# Shaping a minibinder against a YokE-like PH domain

The starting design is an 85-residue minibinder that lays its β-strands and nearby loops against a YokE-like PH domain-containing protein from Lachnospiraceae.

Target sequence, possibly a single domain of the protein: METKFRKISNFQKVILDTILFESKYPVLFTCKNDKDIYLFICCFVNFEKIKWIGTRTTYDNLIDLLENKITIRDAFLNGTNNKIMIEYDGKEVEYELKKSSEIPDEILPTVGEYMDAEEGEYEYKRICQNWRR

Starting design: MEIGNPFKLRNLESNYYIIIFKFTEDIDGEKKKYMGLVRYNKKTKEFEVSSELEYDKEKDEWVDVEFSEKQKEELFELIRKKALN

Structure prediction before any mutation:
């Protein structure tokens, strides 16, 4: 069954803003358009596909995340109830709208994990300063 | 090499595209799966490789590898054709 796709208000022209953590691929990053900023996190990787879940959020919420005031999980869940799934299978990129209640607990960020990365402290401060402008 | 459409992440404020890719190759009758990430400099038109991965069936995970120069040359040519042209 195909999920009928509905355009998110301004999502159509979203571009990459900042990669916050990149291991072998982008794991945690932000995207933006003229009006909104979004937080995406990698939630699934296997031999076929990479999936990310995303949420529209606020700069204040993202600053709280980078200042270790909230967990990664809270930062994601504090976003809007309408979540975005992005899937890349090596051939095409697809996306789908989901509600927070439709997101299985297993793919959400682990409870209690913060950004708490010593090596990134200066860079995170610079990013937060940029977002505050 | 068999490659689909790369996933291009665009940043208007930078000279770079970030490009995620996957491809397969037949090596000694075995189809091996690869993926990774490159940065493409729009000004210099050069690639900078950020990750090079091969799927390890035994571990059921993507592991770091080093692509050969021949693999890189073919990969970059195909990415130019599919994502940059």
């Amino acid at each position: 069954m195909e999920t009928k796709f509905r355009k998110i208000s301004n999502f159509q022209k979203v571009i990459l803003d900042t990669i916050l953590f990149e291991s072998k691929y982008p794991v945690l990053f932000t995207c933006k358009n003229d009006k909104d900023i979004y937080l995406f996190i990698c939630c699934f990787v296997n031999f076929e596909k990479i999936k990310w879940i995303g949420t529209r959020t606020t700069y204040d919420n993202l600053i709280d995340l980078l200042e270790n005031k909230i967990t990664i999980r809270d930062a994601f869940l504090n976003g809007t109830n309408n979540k975005i799934m992005i899937e890349y299978d090596g051939k095409e990129v697809e996306y789908e709208l989901k509600k927070s209640s439709e997101i299985p607990d297993e793919i959400l960020p682990t409870v209690g994990e913060y950004m708490d990365a010593e090596e990134g402290e200066y860079e995170y401060k610079r990013i937060c300063q940029n977002w505050r402008r | 090499m068999e490659i689909g459409n790369p996933f291009k992440l665009r940043n208007l404020e930078s000279n770079y595209y970030i490009i995620i890719f996957k491809f397969t190759e037949d090596i000694d009758g075995e189809k091996k799966k690869y993926m990774g990430l490159v940065r493409y400099n729009k000004k210099t038109k050069e690639f900078e490789v950020s990750s090079e991965l091969e799927y390890d069936k035994e571990k059921d995970e993507w592991v770091d590898v080093e692509f050969s120069e021949k693999q890189k040359e073919e990969l970059f040519e195909l990415i130019r054709k599919k994502a940059l042209n």

Binder F7 and I20 meet a hydrophobic patch around target W52 and Y88, while binder residues 9 to 12 run alongside target I15, L16 and D17. Binder E13 and R39 form salt bridges with target K32 and E22, respectively, and the later strands face the target loops carrying K24 and F47.

All structures and effects on binding here come from computed models of the complex and their scoring, not from measurement. Each variant is built on and compared with the baseline, the best design up to that point. Residues belong to the binder unless marked as the target's.

## The hydrophobic patch and its surroundings

Q: Loop residue N11 hydrogen-bonds to the backbone of target L16 and D17. What does N11F do?

A: Predicted affinity falls, and the complex cannot be modelled reliably. A phenyl ring has no polar groups to offer that backbone, which probably explains the loss.

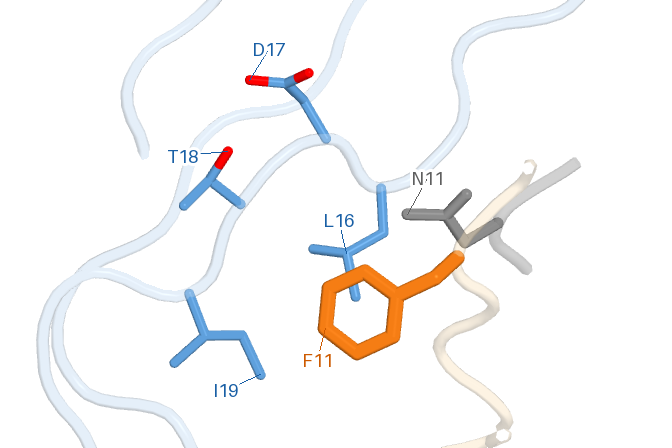
N11F near target L16, D17 and I19, with the old side chain gray, the new one orange and target residues blue. Each close-up shows one of several predicted models, with close polar atoms joined by dashes; the discussion ignores those that don't recur across predictions.

Q: F7, on strand 1, nestles among target W52, I86, Y88 and V93, and R39, on strand 3, pairs with target E22. How do F7V and R39H fare together?

A: The variant is predicted to bind far more weakly, with no dependable placement. Valine likely underfills the patch, and histidine is shorter than arginine and mostly uncharged. Either could be responsible.

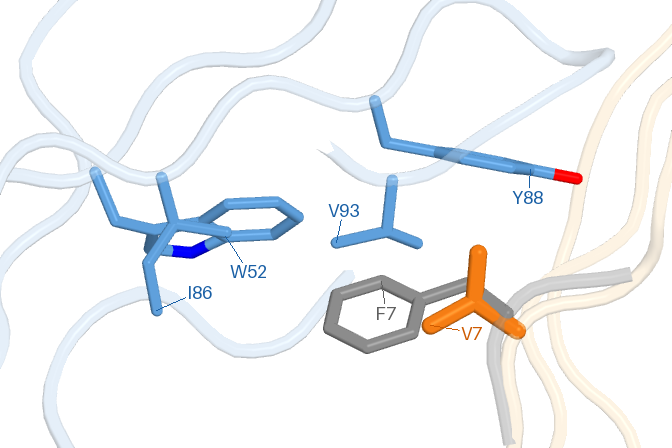
F7V, laid onto the earlier design's pose, with target W52, I86, Y88 and V93.

Q: F21, on strand 2, only grazes target Y88. What follows from F21R?

A: Predicted affinity is much lower, and the binding geometry becomes uncertain. So light a contact does not explain this. The ring may instead support the binder's own fold, a role poorly suited to a charged side chain.

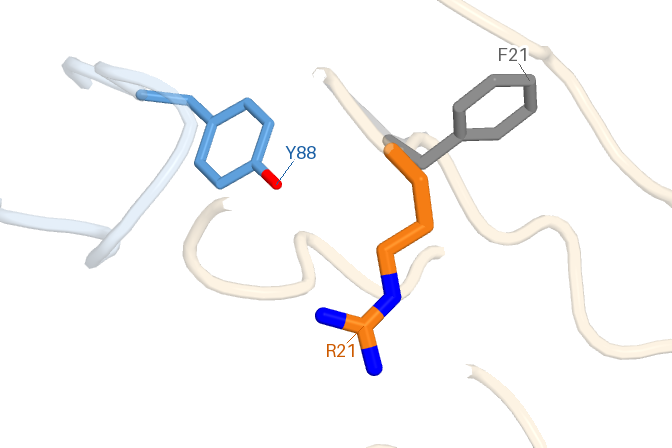
F21R, laid onto the earlier design's pose, beside target Y88.

Q: Loop residue R10 pairs backbone to backbone with target L16. K22, on strand 2, hydrogen-bonds to the backbone of target F47 and E48 and touches target G90. S51, on strand 4, lies against target K24 and bonds to its backbone. What about R10K, K22R and S51K?

A: The combination is predicted to be very harmful and yields no trustworthy complex. S51K plausibly puts a long, positive side chain against a target lysine, but no replacement is isolated.

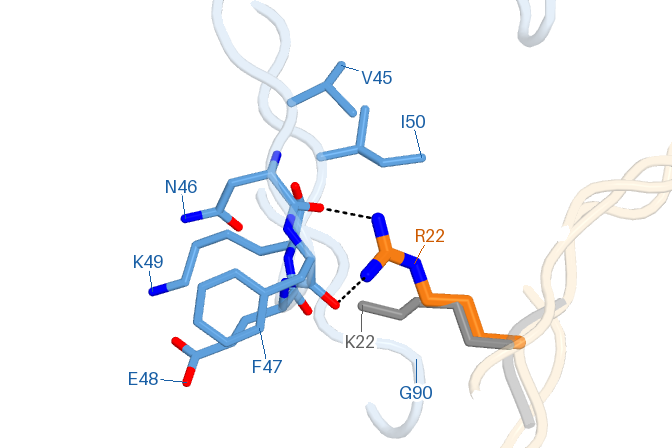
K22R near target F47, E48 and G90.

Q: R39 pairs with target E22, Y55 on strand 4 rests against target F47, and V63 on strand 5 brushes target K24. What comes of R39L, Y55F and V63A?

A: This variant is far inferior by the score, and its placement is unresolved. Leucine cannot make a salt bridge, though the lost hydroxyl at 55 or the smaller side chain at 63 could also matter.

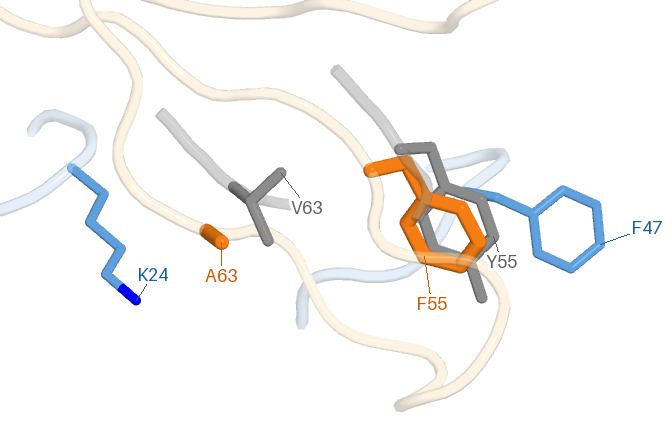
Y55F and V63A with target K24 and F47.

## Around target K24, F47 and Y88

Q: L53, on strand 4, leans on target K24. What is the effect of L53V?

A: Predicted affinity rises, and L53V enters the baseline. Valine keeps the contact, and D64 gains a salt bridge with target K24, while W62 loses its backbone hydrogen bond to that residue. The lysine may simply settle differently beside valine.

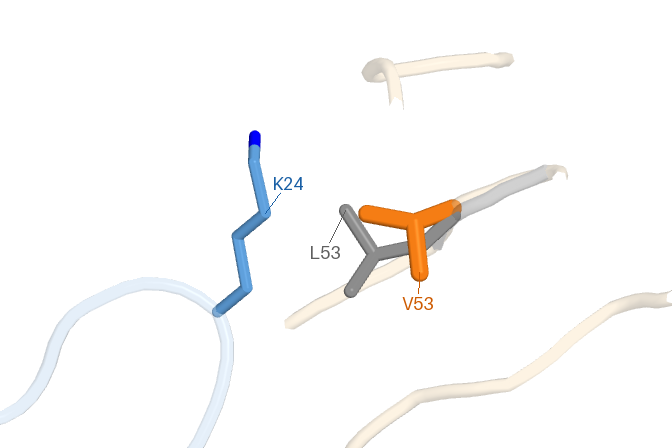
L53V beside target K24.

Q: F21 still makes only glancing contact with target Y88. How does F21Y compare?

A: It is predicted to bind much more weakly, and no reliable arrangement emerges. The contacts do not reveal why an added hydroxyl costs so much in this baseline.

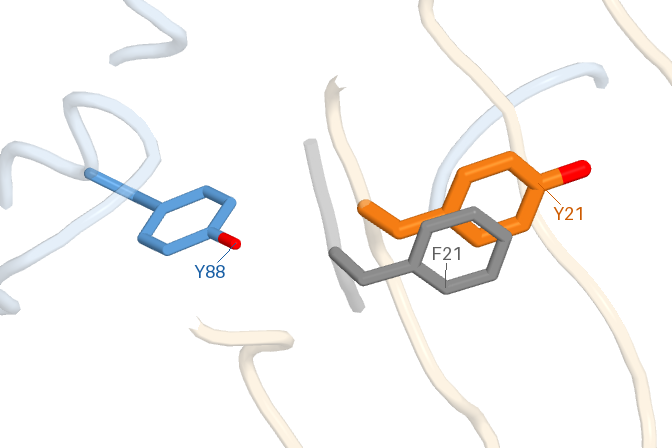
F21Y beside target Y88.

Q: K22 bonds to the backbone of target F47 and E48 and here touches target D89 and G90. What happens with K22A?

A: The replacement is predicted to be helpful and is carried forward. Alanine still touches target G90, K33 now bonds to the backbone of target F47, and M35 loses contact with target Y25. Shortening residue 22 may clear the way for K33 to reach the loop from strand 3.

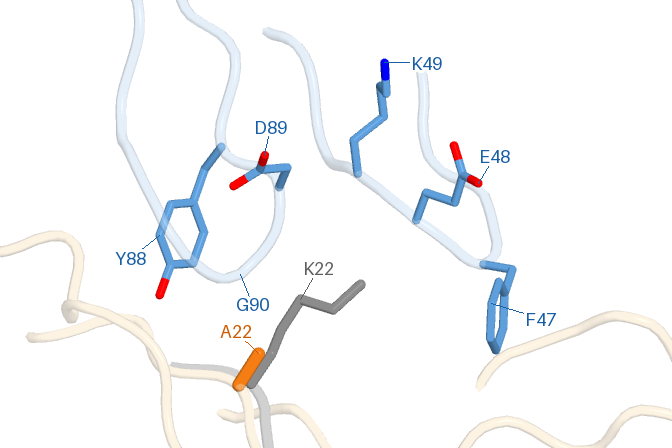
K22A among target F47, E48, D89 and G90.

## The N-terminal loop and strand 1

Q: Loop residue N5 bonds through its backbone to target Y88 and K91 and also hydrogen-bonds to target E92. Loop residue L12 touches target I15, and F21 skims target Y88. What do N5K, L12E and F21Y do together?

A: Predicted affinity falls sharply. K5 keeps only the bond to target Y88, while E12 and Y21 retain the old contacts. N11 loses its bond to target D17, and L37 parts from target E22. A carboxylate beside nonpolar target I15 is plausibly unfavorable, but the blame cannot be apportioned.

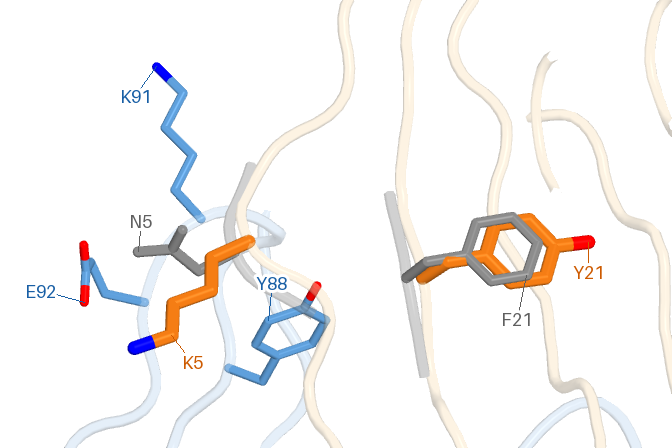
N5K and F21Y with target Y88, K91 and E92.

Q: N5 has those same bonds, K8 on strand 1 has no persistent target contact, and V53 touches target K24. What results from N5K, K8I and the reversion V53L?

A: The variant is predicted to bind more tightly, and all three replacements join the baseline. K5 holds the backbone bonds to target Y88 and K91 but loses the bond to target E92, and I8 makes no lasting contact. L53 touches target K24, with the W62 bond restored and the D64 salt bridge gone. These contacts do not explain the gain. Isoleucine may stabilize the strand, but it is never tested alone.

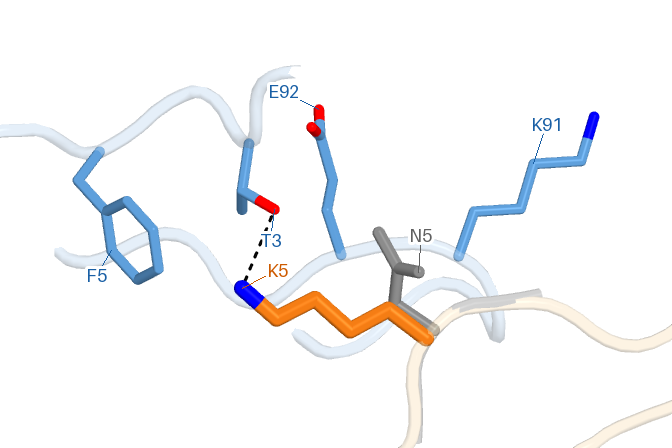
N5K near target K91 and E92.

Q: F7 sits among target W52, I86, Y88 and V93, and R39 pairs with target E22. How do the conservative replacements F7L and R39K fare?

A: Predicted affinity is far lower. L7 no longer reaches target I86, and K39 finds no stable partner. I18 also loses target L16, and L37 loses target E22. Keeping hydrophobicity and charge seems insufficient when the shapes change, though the two effects are not separated.

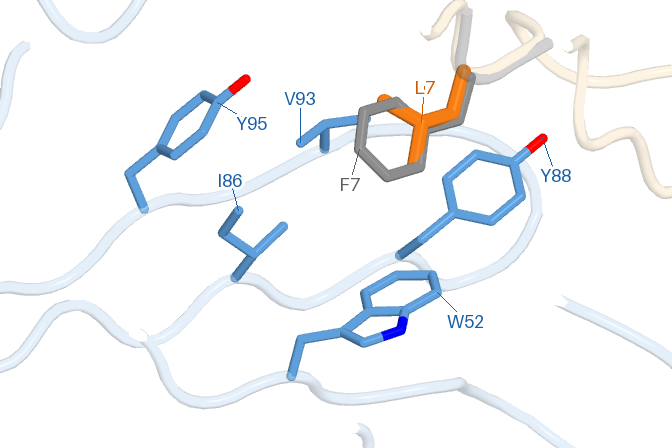
F7L with target W52, I86, Y88 and V93.

Q: With F7 in that same patch, what does F7S do alone?

A: It is predicted to be highly harmful, leaving the binder without a credible placement. Small, polar serine presumably leaves the patch uncovered. A need for a large hydrophobic side chain would also fit the valine and leucine variants.

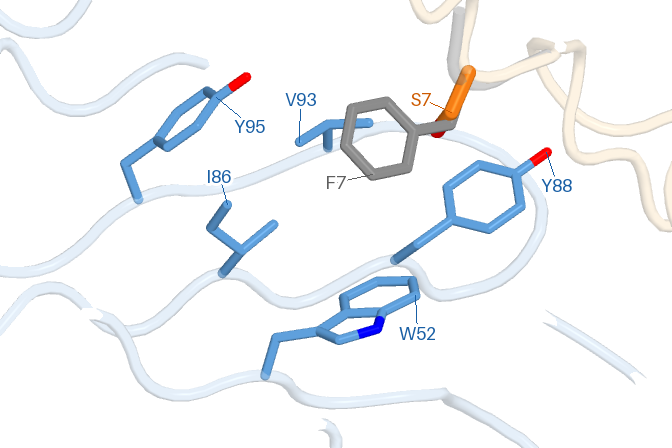
F7S, laid onto the earlier design's pose, with target W52, I86, Y88 and V93.

## Strands 2 and 3

Q: F21 lies at the fringe of target Y88. What does F21Q bring?

A: The variant is much inferior by the score. Q21 still grazes target Y88, I20 and A22 gain backbone hydrogen bonds to it, and A22 also rests against it, but W62 loses target F47. As with arginine, removing the ring may disturb the binder's structure, and extra hydrogen bonds need not compensate.

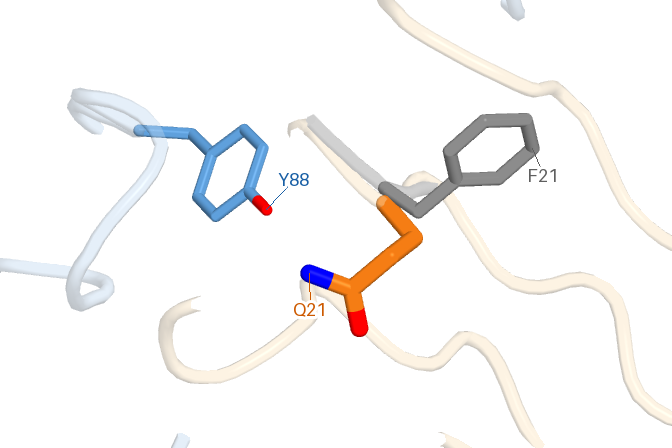
F21Q beside target Y88.

Q: Loop residue P6 lightly touches target Y88, and R39 pairs with target E22. What is the result of P6G with R39W?

A: Predicted affinity falls steeply, and the model finds no convincing complex. Glycine may loosen the loop, and tryptophan replaces the charge with bulk. Either might do the damage.

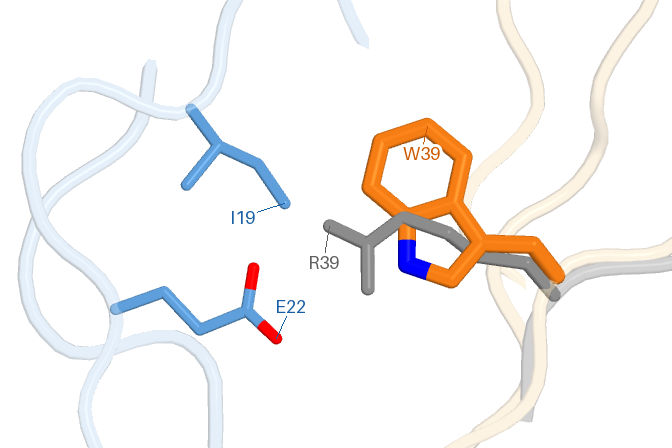
R39W near target I19 and E22.

Q: R39 again starts in its salt bridge with target E22. What does R39K do by itself?

A: The variant is predicted to bind far more weakly. Lysine hardly reaches target E22, and L37 shifts from that residue to target Y25. Arginine's reach and broad guanidinium group appear to matter beyond its charge, consistent with every variant that changes this position.

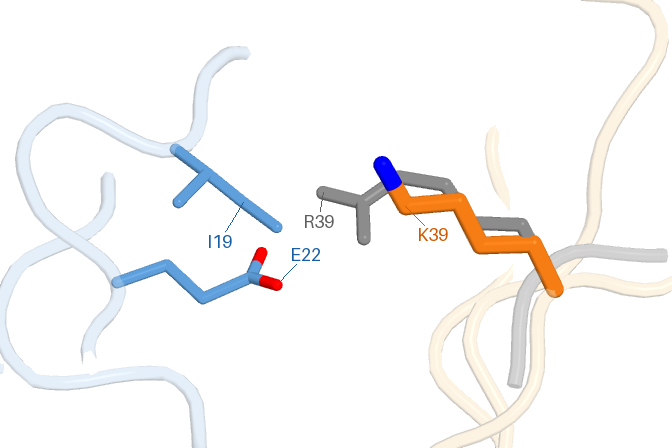
R39K near target I19 and E22.

Q: F21 brushes target Y88, while K33, on strand 3, lies against target F47 and bonds to its backbone. How do F21Y and K33R fare together?

A: Predicted affinity is higher, and both replacements are kept. R33 stays against target F47 and bonds to the backbone of target F47, E48 and D89. Y21 still only brushes target Y88, and A22 loses target G90. Arginine bridging two target loops is the likeliest reason, but K33R is not tested alone. Tyrosine's earlier losses came in different sequences, so its effect may depend on context.

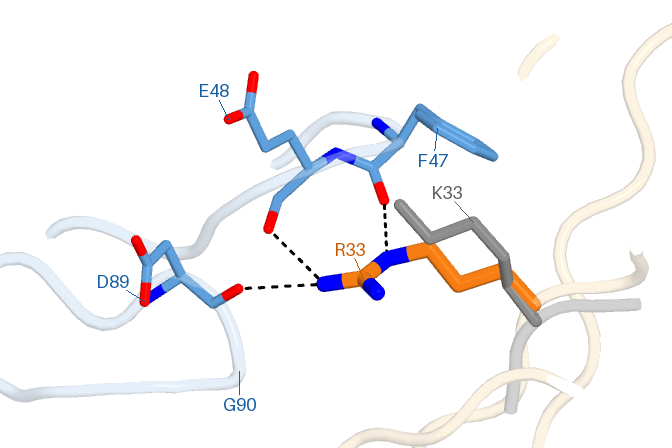
K33R with target F47, E48, D89 and G90.

## The whole interface

This last variant is the best overall. It carries N5K, K8I, F21Y, K22A and K33R, and its predicted affinity is far higher than the starting design's. Its interface is modelled with confidence and includes both the W62 bond and the D64 salt bridge to target K24.

Final design: MEIGKPFILRNLESNYYIIIYAFTEDIDGEKKRYMGLVRYNKKTKEFEVSSELEYDKEKDEWVDVEFSEKQKEELFELIRKKALN

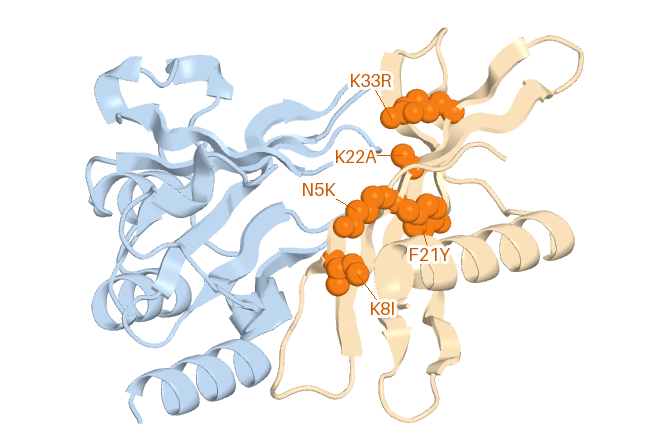
The final complex, with the target pale blue, the binder pale orange and side chains that differ from the start as orange spheres.

The predictions favor phenylalanine at 7, covering the patch around target W52 and Y88 together with I20. They favor arginine at 39 for target E22, and asparagine at 11 for the backbone of target L16 and D17. A small residue at 22, with arginine at 33, suits the loops around target F47 and D89. Position 21 does best with an aromatic ring, though tyrosine is favored only in the variant with R33. Beside target K24, either leucine or valine serves at 53.

The predictions argue against shrinking residue 7, replacing R39 even with lysine, putting phenylalanine at 11, or placing a flexible polar side chain at 21. Lysine at 51 and glutamate at 12 also look unfavorable, though both are tested only in combination.